Minibinder mutations against a Heracleum sosnowskyi zinc finger PHD-type domain-containing protein

The target is a zinc finger PHD-type domain-containing protein from Heracleum sosnowskyi, possibly one domain of it: MCGDNSRWFKHNVPYFGTIKTFCTDCVIHLHANSLCPSCFSVHENPDNLINSKIVVSCLRCYSSSHVSCIGSHPNAPYLCVMCLNQNSPLLVLGDSNGGKVVDKKAASIFLAACKISANSIKKAAIAAKVEMEVKAKEATDARKLAIKAVEHVEHLGNIESTEQ

The starting minibinder is: MKELSEEEIEKILREKASPEMREIIKQLVEQGHSLSEIGSSLGLHPDDDADHLSFSVTLPEKKS

The two are predicted to dock like this:
């Protein structure tokens, strides 16, 4: 949970049908399964990495750490560096004459959160557009059925009137 | 194939980013991050009707 003034950036992320703002650390923790906590590289297809020998999954957050980043395959239970340091903030910015200083680690964390936010928003926008198109087609089909039903009733009424 | 050029990304950042955000981006460039990487991470895209006009990230506002 975002907790203090060191959380300088706010990221827009889809969350249960709305867009909510989260600090950088919260975005990373919510999407831990999408990244390597050692280098903060965002995995393009995280589902394809499950059971891969390229990564080791964290027992707690299910992040996928590169074996190359941690140096070796650990024995079965693995707890990633982010979970081992969970009491410390991830993003830490320096101050210099009223400006913020972003070092290399902070830059990696910030860019990872930005990429997660941007990818999530794009996916949500695509999904919303698809749903809108489905609803528009359903409305068009319902309109066509209603028109045919009205025409059928009018036809029956004309037959009844004519038979007299 | 419809990727933004670095010149287009630079123009968007110059025109739309706050002075504070431009300073952050300058630091990222100084560290070796390309404008293409930065633009992709910020969600800048030529075909997005709304997203190329807005950033996925904002700076906090000072509370009174």
């Amino acid at each position: 949970m975002c907790g203090d003034n060191s959380r300088w950036f706010k990221h827009n992320v889809p969350y249960f049908g709305t867009i909510k703002t989260f600090c950088t650390d919260c975005v990373i923790h919510l999407h831990a399964n999408s990244l390597c906590p050692s280098c903060f590289s965002v995995h393009e297809n995280p589902d394809n990495l499950i059971n891969s020998k390229i990564v080791v999954s964290c027992l707690r957050c299910y992040s996928s750490s590169h074996v190359s980043c941690i140096g070796s395959h650990p024995n079965a239970p693995y707890l990633c560096v982010m979970c081992l340091n969970q009491n410390s903030p991830l993003l830490v910015l320096g101050d210099s004459n009223g400006g913020k200083v972003v070092d290399k680690k902070a830059a990696s964390i910030f860019l990872a959160a930005c990429k997660i936010s941007a990818n999530s928003i794009k996916k949500a926008a695509i999904a919303a557009k698809v749903e809108m198109e489905v609803k528009a087609k359903e409305a068009t089909d319902a309109r066509k059925l209603a028109i045919k039903a009205v025409e059928h009733v009018e036809h029956l009424g004309n037959i009844e009137s004519t038979e007299q | 194939m419809k990727e933004l050029s670095e010149e287009e990304i630079e123009k968007i950042l110059r025109e739309k980013a706050s002075p504070e955000m431009r300073e952050i981006i300058k630091q990222l460039v100084e560290q070796g991050h390309s404008l293409s990487e930065i633009g992709s991470s910020l969600g800048l895209h030529p075909d997005d009707d709304a997203d190329h006009l807005s950033f996925s990230v904002t700076l906090p506002e000072k509370k009174s």

The structures are model-generated, and all binding effects are predicted from them rather than measured.

Carrying Q31L, E37N and L59A in trial 1, the binder is predicted to bind worse than the starting design, which remains the incumbent. Binder Q31 hydrogen-bonds to the backbone of target V102, which a leucine side chain cannot do, and A59 loses the contacts with target W8 and F9. The binder docks differently, with L31 against target C114 and K115.

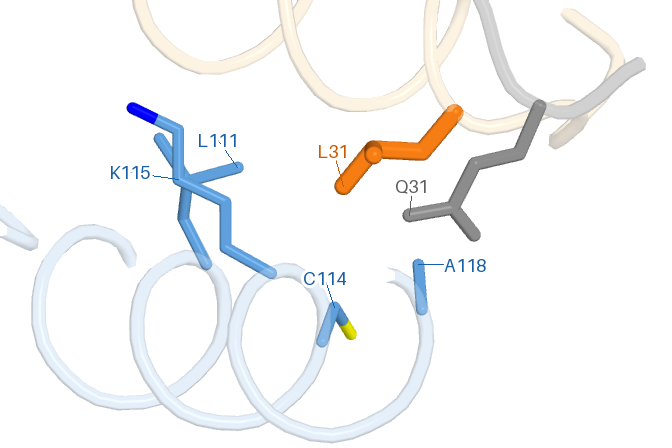
Q31L near target L111, C114 and K115, with the old binder laid onto the new pose, the old side chain gray, the new one orange and target residues blue. Here and below, any dashes link polar atoms that lie close in one sampled model; the description keeps to bonds found in a majority of the models.

In trial 2, the predicted grip of the E20H, Q31F and L42M variant loosens sharply. It cannot be placed reliably on the target, so its contacts are unknown. Losing the hydrogen bond from binder Q31 may again contribute.

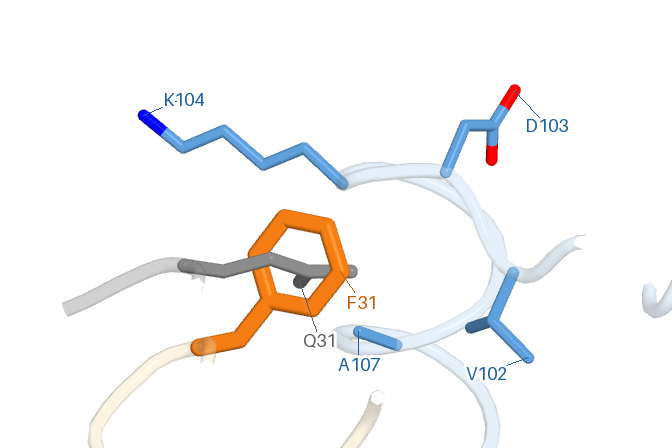
Q31F beside target V102, D103, K104 and A107.

Trial 3 checks M21L, S41Y and V57Q in silico, and the set looks like a wash. Binder Q57 keeps target F9 but gives up H11, F110 and C114. In a shifted pose, binder L21 settles against target F9 and F110, and Y41 against target L111, C114 and K115. Gains and losses may cancel, and the incumbent stays.

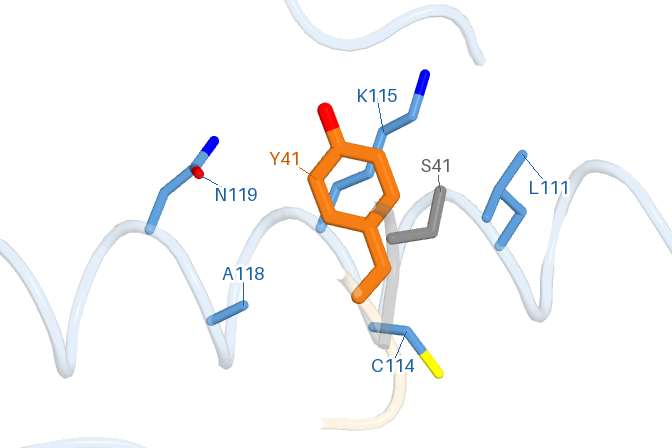
S41Y beside target L111, C114, K115 and A118.

In trial 4, S41D, L42Q and L59Y make the binder inferior to the incumbent in predicted binding. Binder D41 loses the backbone hydrogen bond with target K115, and Y59 fails to hold target W8 and F9. The pose shifts and binder S56 unpairs from target N12, suggesting that these more polar side chains together unsettle the interface.

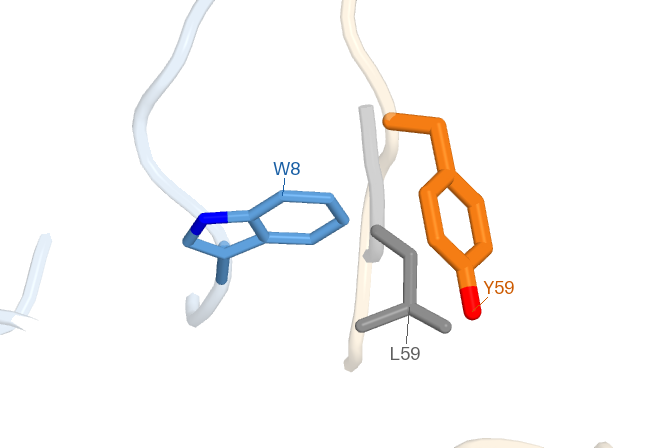
L59Y near target W8, with the old binder laid onto the new pose.

For the G39A, S56N and P60V variant of trial 5, predicted affinity rises. Binder P60 only rests against target W8, whereas V60 also forms a backbone hydrogen bond with it and reaches target F9 and K10. Valine has the backbone NH that proline lacks, so longer strand pairing is a plausible cause, though no mutation is isolated. Binder N56 keeps the backbone bond to target N12 and trades S117 and A118 for I121, while A39 makes no lasting contact. Binder E37 gains a salt bridge with target K115. All three mutations carry forward.

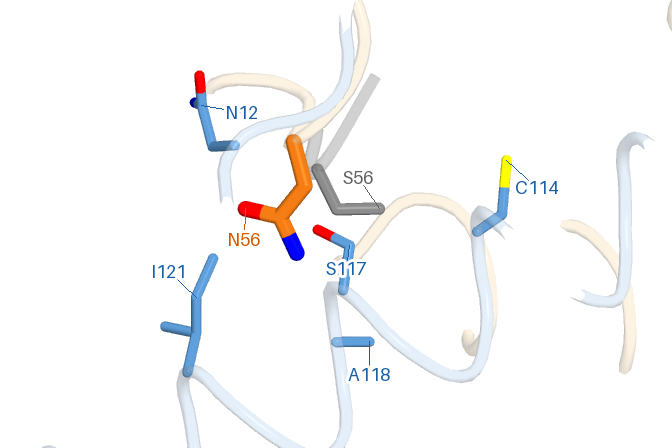
S56N among target N12, S117, A118 and I121.

Trial 6 introduces H33T, S41M and H45S, and the affinity prediction points down. Binder H33 leans on target L111, which the shorter threonine only grazes. Binder M41 adds target L111 to an existing contact with C114, apparently without compensating, and position 45 stays off the interface. The incumbent stands.

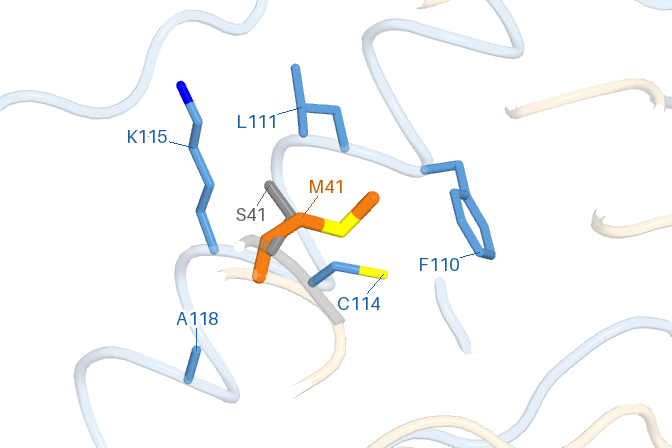
S41M beside target F110, L111, C114 and K115.

Carrying S41A, T58E and L59F in trial 7, the binder is predicted to bind better than the incumbent. Binder E58 keeps its backbone pairing with target K10 and adds a salt bridge to that lysine. Where binder L59 meets only target F9, the broader F59 ring lies among R7, W8, F9 and L93. Binder A41 touches target K115 as well as C114. Charge pairing and fuller aromatic packing may both help, and all three mutations enter the new incumbent.

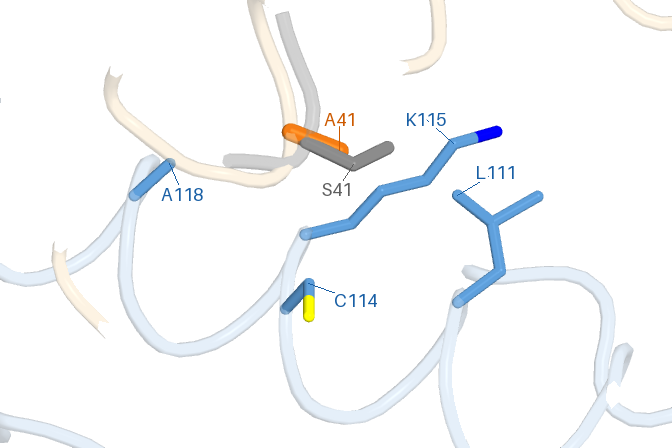
S41A beside target L111, C114, K115 and A118.

In trial 8, the modelled grip of the E10L, E23N and D49A variant neither tightens nor loosens. Binder positions 10 and 49 do not engage the target before or after. Binder N23 turns a glancing contact with target K100 into a hydrogen bond to its backbone, with no evident net benefit. None is kept.

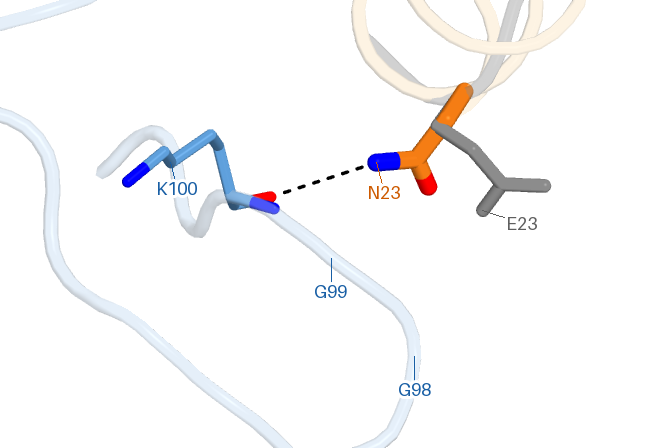
E23N near target G98, G99 and K100, with the old binder laid onto the new pose.

Checked in silico in trial 9, H33Y, E58T and F59L look like a downgrade. Binder T58 loses the salt bridge to target K10, and L59 lets go of target R7, W8 and L93, touching just F9 and K100. Binder Y33 keeps target L111 and adds A107. The two reversions are the likelier cause, although the tyrosine could share the blame.

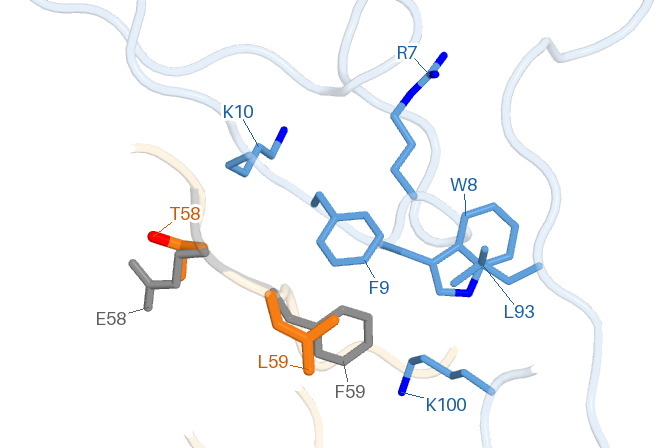
F59L and E58T beside target R7, W8, F9, K10 and L93.

In trial 10, L42K, F55I and V57I leave the binder far inferior to the incumbent in predicted binding. Binder L42 contacts target F110, but the charged K42 lies against C114 instead. Binder I57, though only a little larger than valine, retains target F9 alone, and position 55 still just brushes target N12. The pose shifts and binder N56 loses its backbone bond to N12, perhaps because the nonpolar core fits poorly.

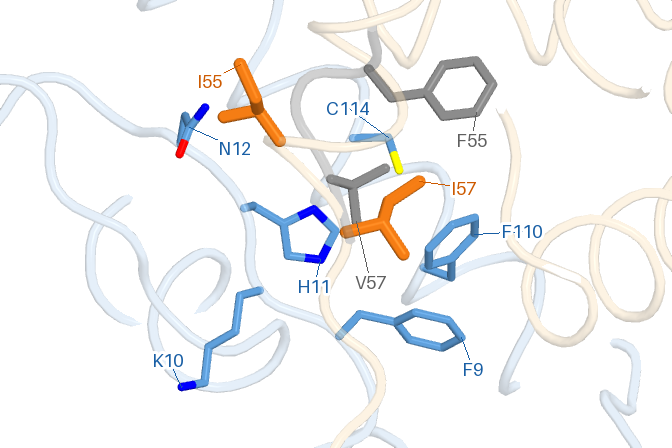
V57I and F55I near target F9, H11, N12, F110 and C114.

For the L28Q, F59L and E61F variant of trial 11, computed affinity falls steeply, and no dependable docking emerges. In the incumbent, binder L28 covers target A107 and L111, F59 sits by target W8 and F9, and E61 forms a salt bridge with target R7. Disturbing the helix and strand contacts at once probably removes too much support.

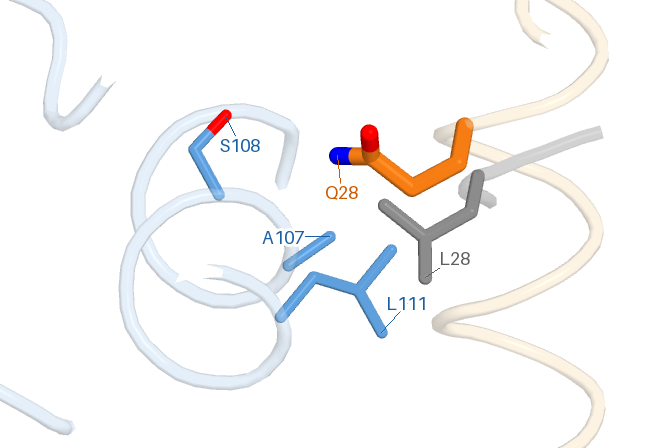
L28Q beside target A107, S108 and L111.

Trial 12 brings Q31R, N56D and F59M, and predicted affinity is flagged as lower. Binder M59 holds only target F9, losing the ring's contacts with R7, W8 and L93. Binder D56 keeps the same partners as asparagine, and R31 moves its hydrogen bond from the backbone of target K104 to that of V102. The missing ring is the most visible candidate for the decline.

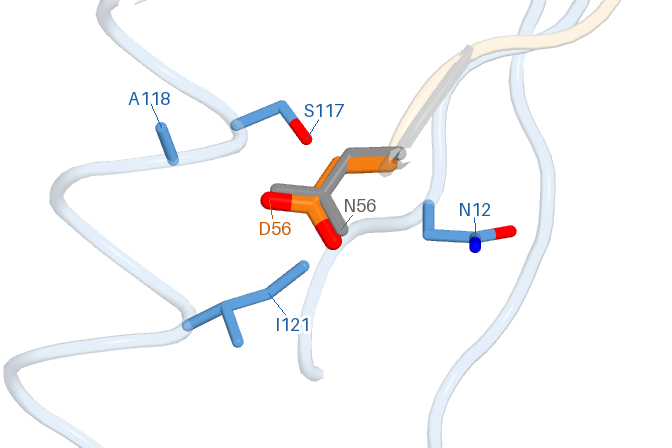
N56D among target N12, S117, A118 and I121.

Carrying I24F, Q31L and E61I in trial 13, the binder is expected to bind worse than the incumbent. Binder F24 gains target L93 but loses A107. Binder L31 still touches target K104 without bonding to its backbone, and I61 gives up the salt bridge to target R7. Added nonpolar surface seems a poor substitute for these polar links.

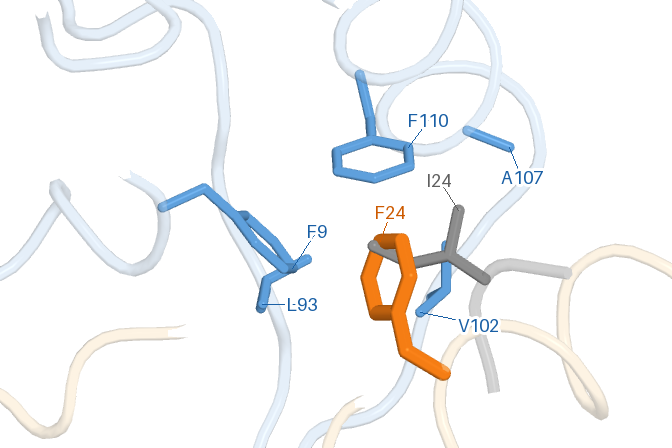
I24F among target F9, L93, V102, A107 and F110.

In trial 14, the predicted grip of the L13I, E23K and S40T variant is about unchanged. Binder K23 hydrogen-bonds to the backbone of target G98 and K100, a loop that glutamate only skims. Binder position 13 stays clear of the target, and position 40 still grazes target A118. As in trial 8, new bonds to this loop appear to add little, and the incumbent stays.

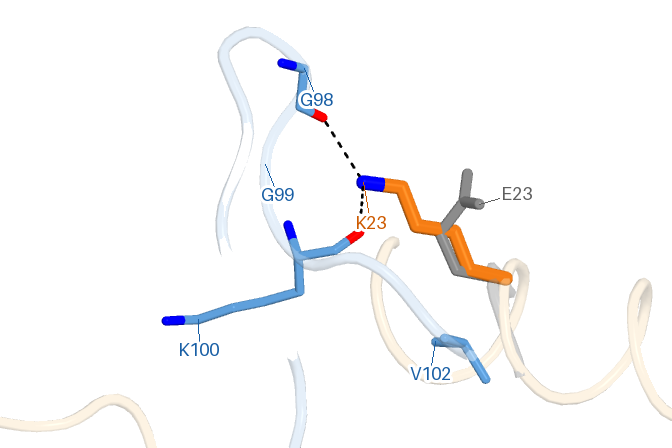
E23K near target G98, G99, K100 and V102.

Trial 15 checks E37R, V57W and E58Y in silico, and they look like a large downgrade. The salt bridges to target K115 and K10 both disappear, although binder Y58 still pairs with the K10 backbone and reaches target T21. Binder W57 has the same partners as valine, but M21 loses target F9. Lost charge pairing is a likely cause, possibly with crowding by tryptophan.

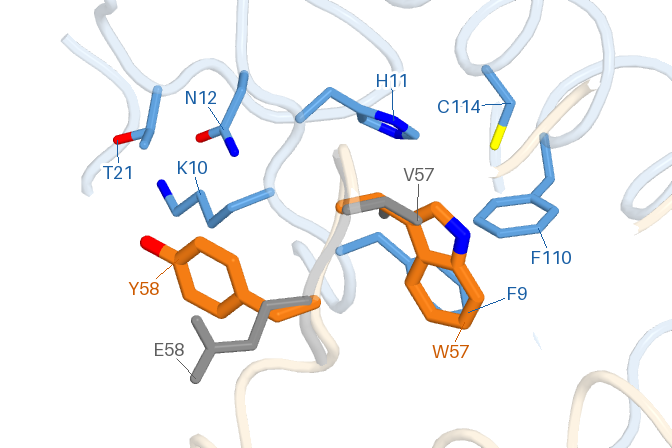
V57W and E58Y beside target F9, K10, H11, T21, F110 and C114.

In trial 16, Q27E, E37Q and A41W are predicted to make the binder inferior to the incumbent. Binder E27 keeps its neighbours, but the neutral Q37 cannot form the salt bridge to target K115. Binder W41 trades target C114 for L111, while binder V57 and Q31 lose target C114 and K104, respectively. The bulky ring may prop the surfaces apart.

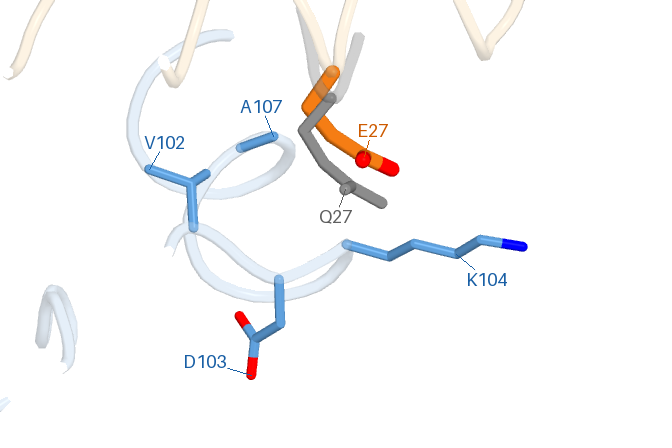
Q27E beside target V102, D103, K104 and A107.

For the M21Q, E23Y and F59Y variant of trial 17, modelled affinity falls below the incumbent's. Binder Q21 only brushes target F9, which methionine contacts steadily. Binder Y59 keeps target W8 and F9 but loses R7 and L93, while Y23 comes to rest on target K100. Added polarity seems ill suited to the target's aromatic patch.

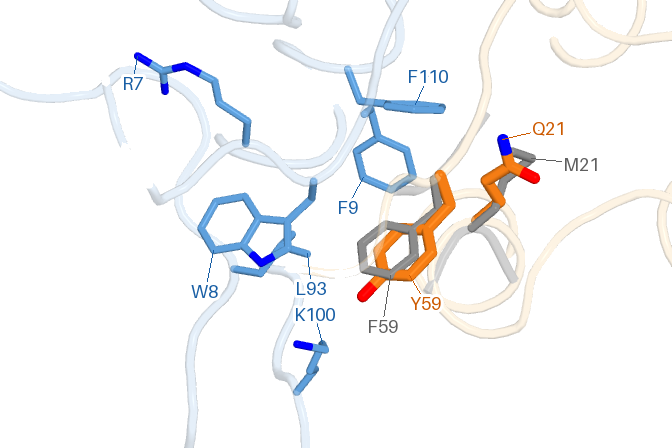
F59Y and M21Q near target R7, W8, F9, L93 and F110.

Trial 18 introduces E23I, I24T and E58S, and the affinity prediction points sharply down. Binder I24 nestles among target F9, V102, A107 and F110, whereas the smaller, polar threonine reaches only F9. Binder S58 keeps the backbone bond to target K10 but not the salt bridge, and I23 has no stable contact. An underfilled hydrophobic site and the missing charge probably compound each other.

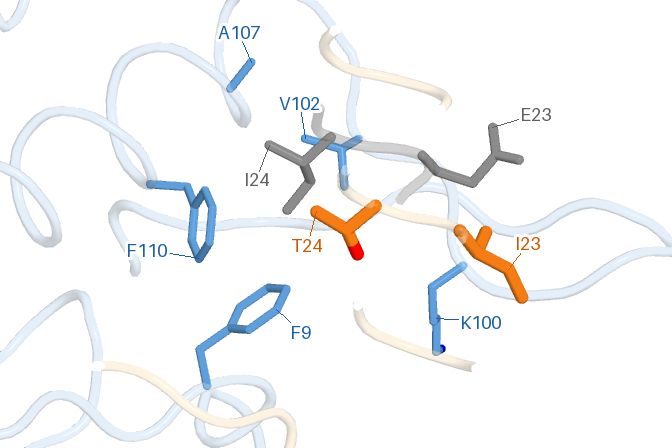
I24T and E23I near target F9, K100, V102, A107 and F110.

Carrying L28K, Q31D and A41P in trial 19, the binder is predicted to bind far worse than the incumbent. With no trustworthy placement, only general chemistry suggests why. Binder K28 would put a charge against nonpolar target A107 and L111, D31 would bring an acid near target D103, and P41 may distort the binder's third helix.

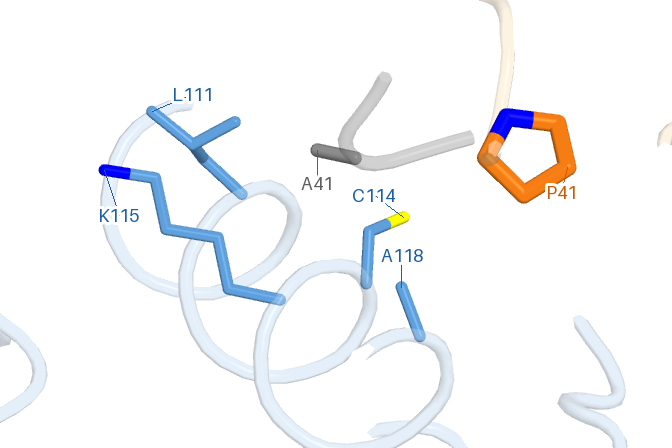
A41P near target L111, C114, K115 and A118, with the variant laid onto the earlier design's pose.

The best design overall is the trial 7 incumbent, which carries G39A, S41A, S56N, T58E, L59F and P60V and is predicted to bind far better than the start. Its sequence is: MKELSEEEIEKILREKASPEMREIIKQLVEQGHSLSEIASALGLHPDDDADHLSFNVEFVEKKS

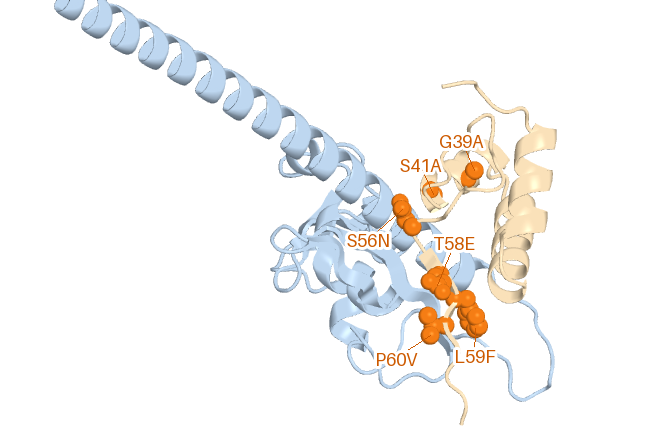
The whole final complex, with the target pale blue, the binder pale orange and the side chains that differ from the start as orange spheres.

Because every trial combines mutations, preferences at single positions are inferences. The predictions favor a binder strand that pairs along the target's, with backbone bonds from binder N56, E58, V60 and K62 to target N12, K10, W8 and S6, respectively. On that strand they favor valine over proline at 60, phenylalanine at 59 and a compact valine at 57, although glutamine at 57 is tolerated in one combination. Glutamates at binder 37, 58 and 61 complement target K115, K10 and R7.

On the binder's helices, the predictions favor nonpolar M21, I24, L28 and L42 over the target surface formed by F9, V102, A107, F110 and L111, bordered by a hydrogen-bonding binder Q31 and the adjacent loop's H33. Alanine suits binder 41, though tyrosine also appears there without net loss, and extra hydrogen bonds from position 23 bring no evident gain. The predictions disfavor variants that put polar or charged groups on the nonpolar helix face, shrink F59, remove the salt-bridging glutamates or place proline in the third helix.